# Antibody variants against a DUF2007 domain-containing protein

The target was a DUF2007 domain-containing protein from Flavobacteriales.

Target sequence: MDLNTKVSVFEGDKPQEVQLVKSKLEEAGIEAEIDNSYMTFLSTPTATNLKVKVDLKDEKKAFDIIDGYLNESNNN

Starting Fv, with heavy (HC) and light (LC) chains each numbered sequentially: VH: EVQLVQSGAEVKKPGASVKVSCKASGYLFGSRVIHWVRQAPGQGLEWIGGIHFDSGATIYRRKFQGRVTMTADTSTSTVYMELSSLRSEDTAVYYCARLHLARYDYWGQGTLVTVSS VL: DVQVTQSPSSLSASVGDRVTITCRSSQSPLSDVGGELLSWYLHKPGKAPQLLIYEAFRRASGVPDRFSGSGSGTDFTLTISSLQPEDFATYYCMQIGEPQDTFGQGTKVEIK

Co-folded model of the target and the binder:
């Protein structure tokens, strides 16, 4: 198992939403990158699909942070 | 959290059309792609197709091409699936679900459509 | 077209049993962006399906540790290590594909 393997933890077609998630991960010390994948027909039609990727070792913490961020947004 | 709320049960005659709605209770942050899946009595789950909210782009399973139309109304956060030329084998519970990271993370409660003469 | 076949179609089991369900695809579900695009869902009558496993082995949020996924290539397995009363349901694997997504035919897990 390669702990440096990049895995997707978030996706969307709005750059500002994807960048917000990346910023939240980096605030928590997780190295994150945005990947502009053209796999637009893999699961459904869309013109653009942006993904936030982290190292596999950080995946679980990344999901926890993203879930926490989304819950805070819903409460405010 | 966001919930997908579907329209109520429908009873239709063969040859008619049905239009099922699926409303997101809040903004779908990230992926704005909704798929439709159905289950006929005694059968498994069957993928119908999907739609992207903002662009209105669609993809349909070949079996349903020509009979299904999916539309989106972003102002009400609602997608619609219309199935025409109904047959008795179209009797099923119809689900909408949000596709995110190649999986369905939010599901509607289901809409029973019954086609009988 | 991709074909996805589950085995068995049904099984009877008791609380505490180890249950194993297999899923075989006619095409590997590997994506260009990495990961096995195969997921497992639990479905009970009158309720919406529930995501259990994604990317072949990753447990969804809130899903108990007794559920695990394994496999690669075209052969995949869902395991319930110690069956609980709430686990009596129908289980589906699903492969994301082009042009269509494909569900297995389902495996009904019934009380013995």
């Amino acid at each position: 198992m390669d702990l440096n393997t990049k895995v997707s933890v978030f996706e969307g077609d709005k750059p500002q939403e994807v960048q917000l998630v990346k910023s939240k991960l980096e605030e928590a010390g997780i190295e994150a990158e945005i990947d502009n994948s053209y796999m637009t027909f893999l699961s459904t039609p869309t013109a653009t699909n942006l993904k936030v990727k982290v190292d596999l070792k950080d995946e679980k913490k990344a999901f926890d942070i993203i879930d926490g961020y989304l819950n805070e947004s819903n409460n405010n | 959290e966001v919930q997908l709320v579907q329209s109520g049960a429908e009873v239709k005659k063969p040859g008619a059309s049905v239009k099922v709605s699926c409303k997101a209770s809040g903004y779908l942050f990230g992926s704005r792609v909704i798929h439709w899946v159905r289950q006929a009595p005694g059968q498994g789950l069957e993928w119908i197709g999907g739609i992207h909210f903002d662009s209105g782009a669609t993809i349909y399973r070949r079996k349903f091409q020509g009979r299904v139309t999916m539309t989106a109304d972003t102002s009400t956060s609602t997608v619609y699936m219309e199935l025409s030329s109904l047959r008795s084998e179209d009797t099923a519970v119809y689900y909408c679900a949000r596709l995110h990271l190649a999986r369905y993370d939010y599901w509607g409660q289901g809409t029973l459509v019954t086609v009988s003469s | 077209d991709v074909q996805v076949t589950q085995s068995p179609s049904s099984l009877s089991a008791s609380v505490g049993d180890r249950v194993t369900i297999t899923c075989r695809s006619s095409q590997s579900p590997l994506s260009d962006v990495g990961g096995e695009l195969l997921s497992w869902y639990l479905h009970k009558p009158g309720k919406a399906p529930q995501l259990l496993i994604y990317e072949a082995f990753r447990r969804a949020s809130g899903v108990p540790d007794r559920f695990s996924g394994s496999g690669s290539g075209t052969d995949f397995t869902l395991t319930i290590s110690s069956l609980q009363p709430e686990d009596f349901a129908t289980y589906y694997c699903m492969q994301i594909g082009e042009p269509q997504d494909t569900f297995g035919q389902g495996t009904k897990v019934e009380i013995k």

Every structure and outcome here was predicted by computation, and none was measured.

## 1. HC G30Y

Tyrosine replaced HC Gly30 in CDR-H1, whose backbone hydrogen-bonded to target Glu17. The predicted interface was far worse than that of the starting design. No reliable pose emerged, perhaps because the loop lay too close to the target to admit a ring.

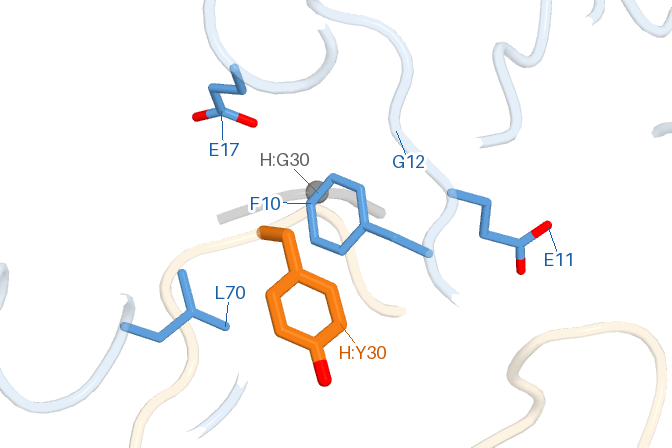
HC G30Y near target Phe10, Glu17 and Leu70, with the old side chain gray, the new one orange and target residues blue. Each close-up shows one of several predicted models, with close polar atoms joined by dashes; only those that persist from model to model count as bonds in the text.

## 2. HC F29S and LC E98P

HC Phe29 in CDR-H1 nestled among target Phe10, Glu17, Val21, Tyr69 and Leu70, while LC Glu98 in CDR-L3 rested on target Phe41 and Leu42. With serine and proline in their places, recognition was predicted to deteriorate sharply. The binder could not be placed with confidence. Lost nonpolar contact or a constrained CDR-L3 might have been responsible.

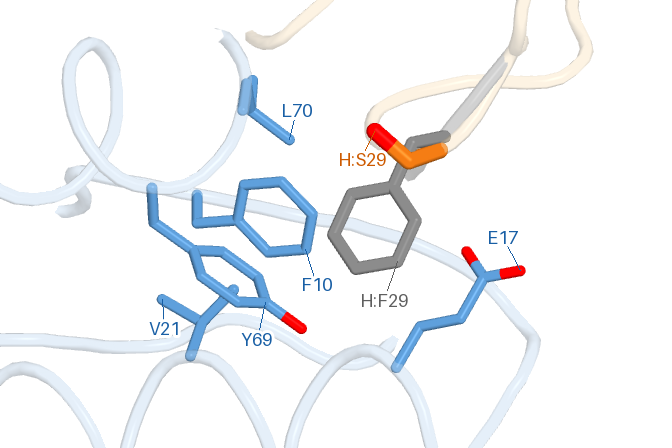
HC F29S, laid onto the earlier pose, among target Phe10, Val21, Tyr69 and Leu70.

## 3. HC G30F

This design put phenylalanine at HC Gly30, the backbone partner of target Glu17. Modelling suggested far poorer binding and gave no dependable pose. Tyrosine had behaved alike, which pointed to bulk or lost backbone freedom as the problem, more than to its hydroxyl.

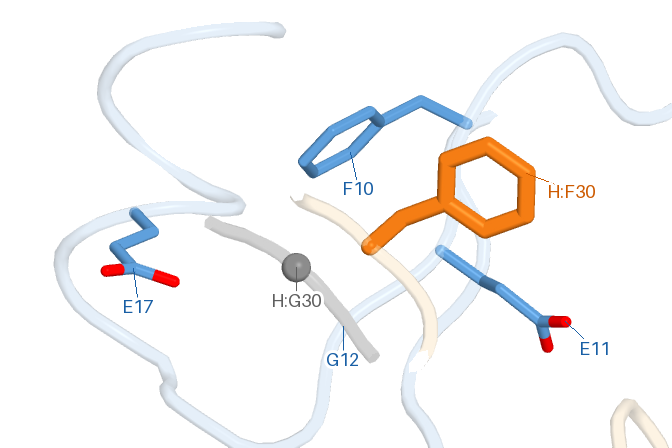
HC G30F beside target Phe10, Glu11, Gly12 and Glu17.

## 4. HC H52P and LC R58H

HC His52 in CDR-H2 hydrogen-bonded to target Asp13 and touched Thr46, and LC Arg58 in CDR-L2 formed a salt bridge with target Glu59. Computed against the best design so far, the double change was strongly negative for binding. The pose was uncertain. Proline cannot donate a hydrogen bond, and histidine is shorter than arginine and mostly neutral, so either change could have cost a polar link.

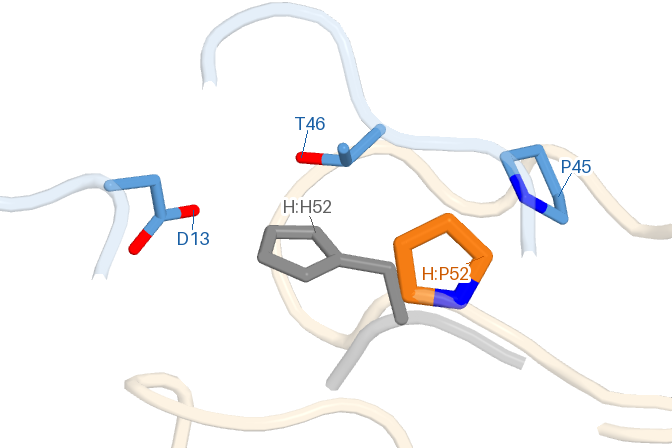
HC H52P, laid onto the earlier pose, near target Asp13, Pro45 and Thr46.

## 5. HC F29P

Proline replaced the ring of HC Phe29 in the largely nonpolar patch around target Phe10, Val21 and Leu70. The prediction was highly unfavorable, with no trustworthy pose. Proline probably covered too little of the patch and may also have bent CDR-H1.

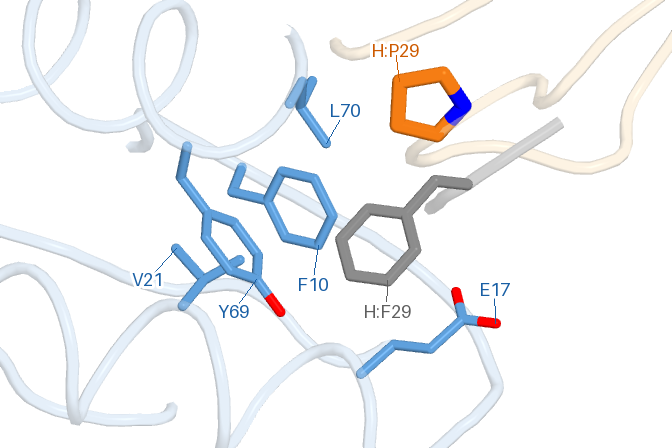
HC F29P, laid onto the earlier pose, facing target Phe10, Val21 and Leu70.

## 6. HC I59M and LC Y54I

HC Ile59 in CDR-H2 lay against target Pro45, and the framework residue LC Tyr54 grazed target Glu59 and Phe63. The two changes left the predicted hold about as it was, and neither was kept.

The pose shifted, and neither new side chain made a steady contact. LC Arg58 settled against target Phe63, while HC His35 lost its hydrogen bond to the backbone of target Ser43. Gains and losses may have cancelled.

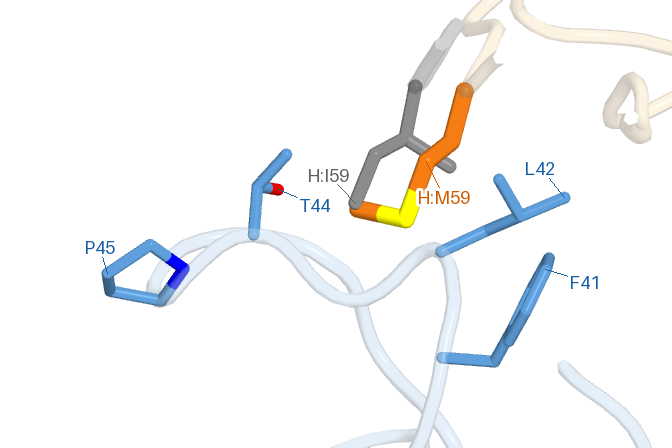
HC I59M near target Phe41, Leu42, Thr44 and Pro45.

## 7. HC F29I and HC L99Y

Isoleucine replaced HC Phe29 at the patch around target Phe10, and tyrosine replaced HC Leu99 in CDR-H3, which had brushed target Ser43 and Thr44. The modelled interface was far worse than that of the best design so far, and its geometry was unreliable. A branched side chain may have been a poor substitute for a flat ring, or the tyrosine may have crowded the target loop.

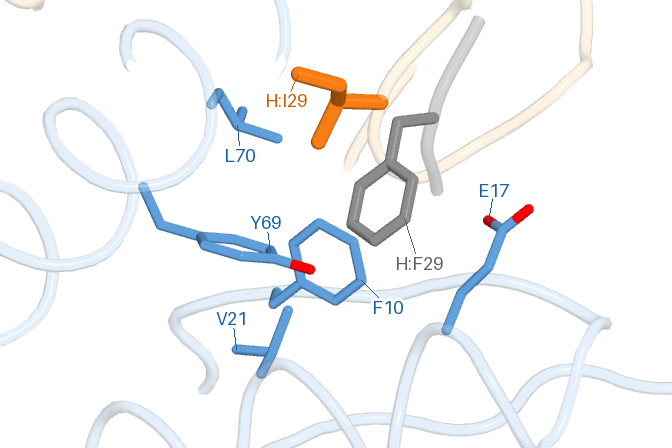
HC F29I, laid onto the earlier pose, among target Phe10, Val21 and Leu70.

## 8. LC L37V

LC Leu37 in CDR-L1, which had no consistent target contact, was shortened to valine. Recognition was predicted to continue essentially unaltered. The valine met target Phe41, but this apparently added little, and the starting design remained the best so far.

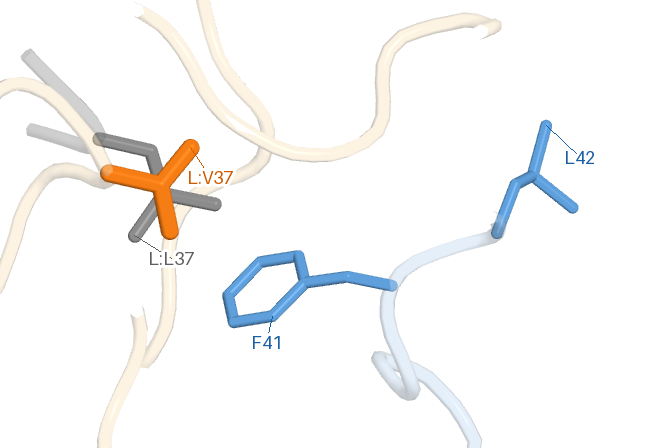
LC L37V near target Phe41 and Leu42.

## 9. LC V33D

Aspartate replaced LC Val33 in CDR-L1, which had only skimmed target Ser37, Lys51 and Lys53. Modelling suggested better binding, and the change was carried forward.

LC Asp33 formed salt bridges with both lysines, and LC Tyr54 gained a hydrogen bond to target Glu59. Pairing with these positive charges probably outweighed repulsion from the nearby target Asp35.

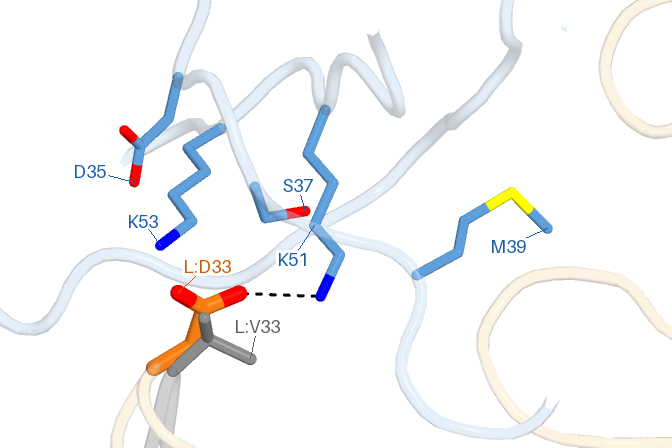
LC V33D with target Asp35, Lys51 and Lys53.

## 10. HC G30S and HC H100Q

Serine replaced HC Gly30 beside target Glu17. Glutamine replaced HC His100 in CDR-H3, which had pressed against target Phe10 and Glu11 and hydrogen-bonded to the latter's backbone. Against the best design so far, the computed outcome was strongly negative for binding.

HC Ser30 contacted target Phe10, but the backbone bond to Glu17 disappeared, as did the grip of HC Tyr27 on that glutamate. HC Gln100 scarcely reached the histidine's former partners. Both loops lost contacts, so neither change could be blamed alone.

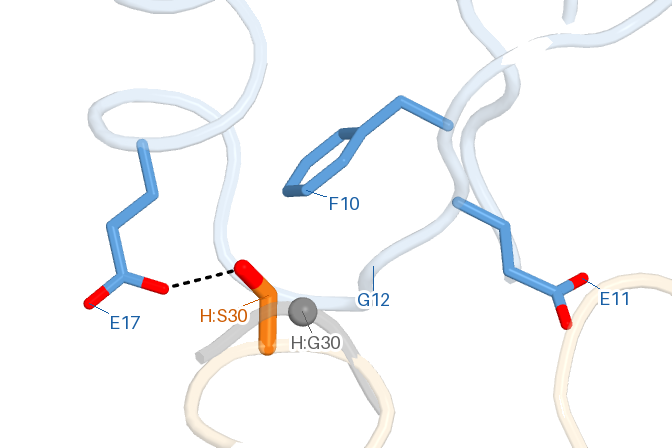
HC G30S beside target Phe10, Glu11, Gly12 and Glu17.

## 11. HC G30Y and LC D33N

Tyrosine at HC Gly30, next to target Glu17, was combined with asparagine at LC Asp33, the partner of target Lys51 and Lys53. The pair was predicted to be highly unfavorable and yielded no credible pose. The tyrosine had done as much alone in design 1, so any cost of neutralizing the aspartate was hidden.

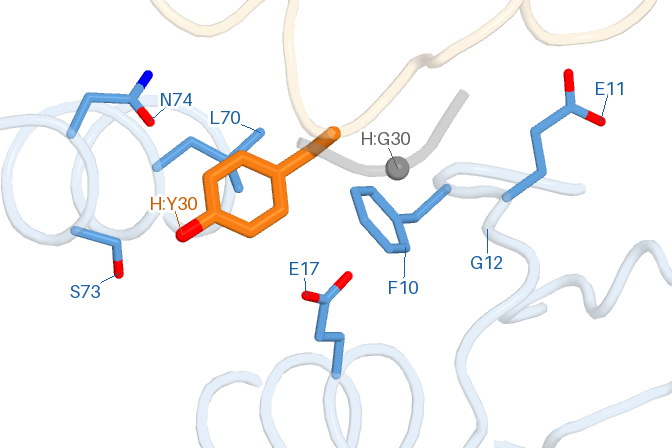
HC G30Y near target Phe10, Glu17, Leu70 and Asn74.

## 12. LC D101I

LC Asp101 in CDR-L3, which made no lasting contact with the target, became isoleucine. The change left the predicted hold tighter and joined LC V33D in the best design so far.

LC Ile101 lay against target Leu42, which also gained contact with the framework residue HC Trp47 and a backbone hydrogen bond from HC His35. Exchanging a charge for a hydrocarbon probably made a better seat for this leucine between the two chains, enough to offset the loss of the salt bridge from LC Asp33 to target Lys53.

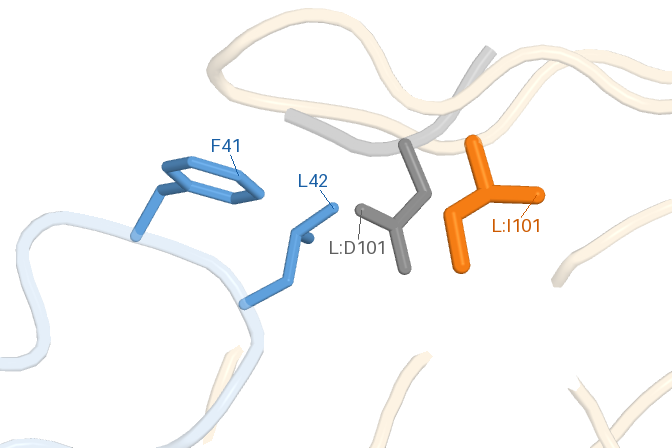
LC D101I beside target Phe41 and Leu42.

## 13. HC L101G

Glycine replaced HC Leu101 in CDR-H3, which had lain along the target strand from Ser8 to Glu11 and bonded to Glu11 through its backbone. The predicted interface was worse than that of the best design so far.

The glycine only grazed target Glu11 and Met39, and the binder shifted. CDR-H1 found new hydrogen bonds to target Asp13 and Lys14, but target Leu42 lost its bond to HC His35 and its contact with HC Trp47. HC Leu101 thus seemed both to cover the strand and to steady the pose.

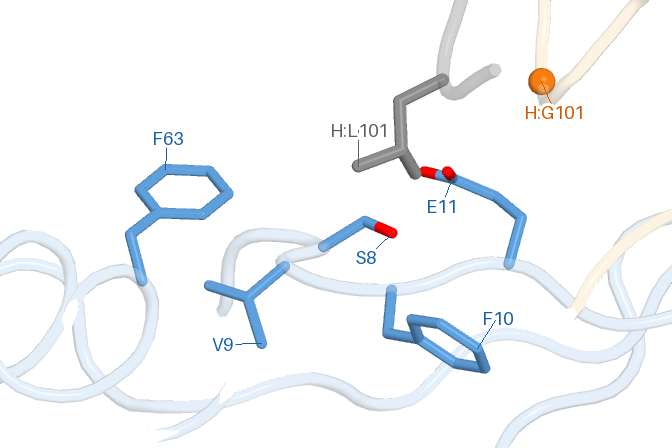
HC L101G against target Ser8, Val9, Phe10, Glu11 and Phe63.

## 14. HC F29Y and LC P99D

HC Phe29, then touching target Phe10, Glu17, Val21 and Leu70, gained a hydroxyl. LC Pro99 in CDR-L3, in faint contact with target Leu42, became aspartate. Recognition was predicted to improve, and both changes were kept.

HC Tyr29 stayed on target Glu17 and Leu70 but traded Phe10 and Val21 for Ser73 and Asn74, polar neighbors that may have suited its hydroxyl. The HC Tyr27 backbone also bonded to target Asn74. LC Asp99 merely brushed target Phe41, yet salt bridges formed from LC Asp32 to target Lys51 and from LC Asp33 to target Lys53. The gain could not be assigned to either change alone.

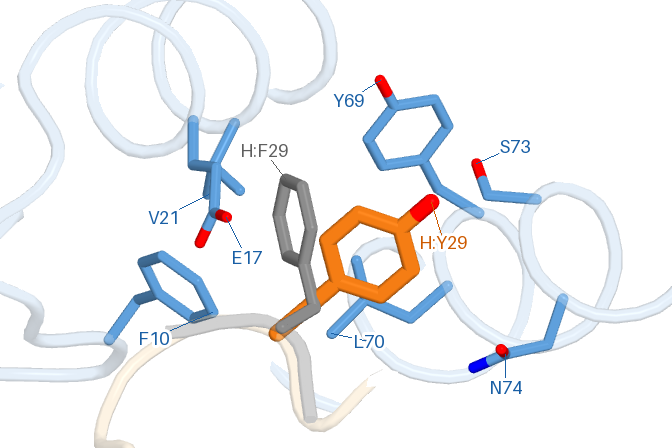
HC F29Y with target Phe10, Glu17, Leu70, Ser73 and Asn74.

## 15. HC Y29F and HC L101G

HC Tyr29, which reached target Ser73 and Asn74, reverted to phenylalanine. Glycine replaced HC Leu101, which now touched target Phe63 as well as the strand. Modelling suggested far poorer binding.

HC Phe29 returned to its original patch, and HC Gly101 kept only a trace of contact with target Glu11. The shifted pose gained polar links, including a salt bridge from HC Arg103 to target Glu11, but lost hydrogen bonds to target Asn74 and Glu59. Design 13 implicated the glycine, though the reversion may have added to the damage.

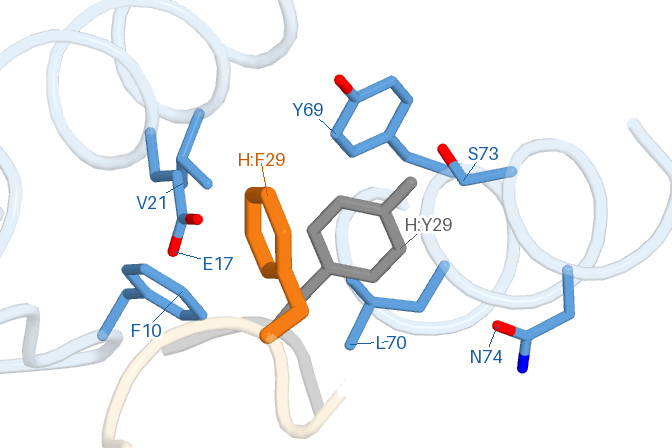
HC Y29F among target Phe10, Val21, Leu70 and Asn74.

## 16. HC H100L and HC A102I

Leucine replaced HC His100, the partner of target Phe10 and Glu11, and isoleucine replaced HC Ala102, which had lightly touched target Glu11. The computed outcome was negative for binding, and neither change was kept.

HC Leu100 still touched target Glu11 but lost Phe10 and the hydrogen bond. HC Ile102 reached target Met39, while HC Leu101 left target Phe63. The added nonpolar contact apparently did not repay these losses.

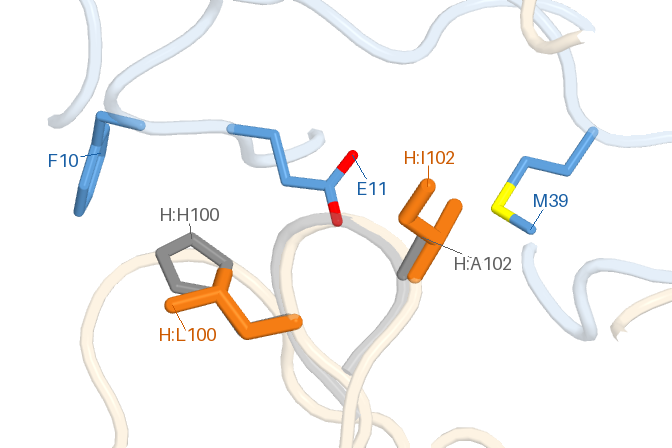
HC H100L and HC A102I with target Phe10, Glu11 and Met39.

## What the predictions favored

Design 14 was the best overall. It carried HC F29Y, LC V33D, LC P99D and LC D101I and was predicted to bind far better than the start, with moderate confidence in its modelled interface.

Final sequence: VH: EVQLVQSGAEVKKPGASVKVSCKASGYLYGSRVIHWVRQAPGQGLEWIGGIHFDSGATIYRRKFQGRVTMTADTSTSTVYMELSSLRSEDTAVYYCARLHLARYDYWGQGTLVTVSS VL: DVQVTQSPSSLSASVGDRVTITCRSSQSPLSDDGGELLSWYLHKPGKAPQLLIYEAFRRASGVPDRFSGSGSGTDFTLTISSLQPEDFATYYCMQIGEDQITFGQGTKVEIK

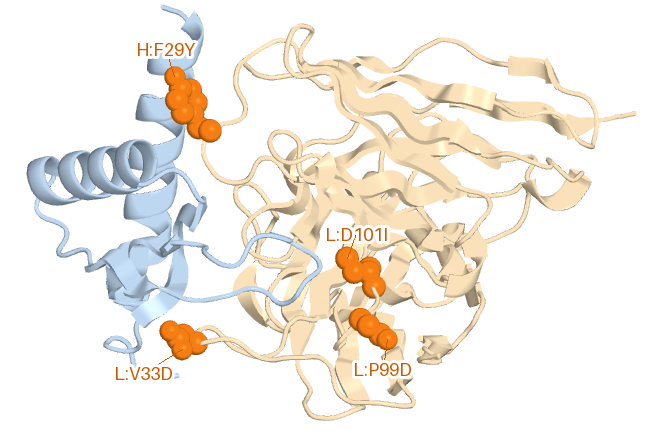
The whole final complex, with the target pale blue, the binder pale orange and side chains that differ from the start as orange spheres.

Around target Phe10, Glu11 and Glu17, the predictions favored an aromatic ring at HC 29, glycine at HC 30 and leucine at HC 101 to cover the strand. They also favored an acid at LC 33, facing target Lys51 and Lys53, and a nonpolar side chain at LC 101, against target Leu42. The hydrogen-bonding HC His52 and HC His100 and the charged LC Arg58 appeared worth keeping, although each was changed only in combination.

The changes to avoid were rings at HC 30, proline and probably other nonaromatic residues at HC 29, and removal of the side chain at HC 101, for which new polar contacts elsewhere were not predicted to compensate.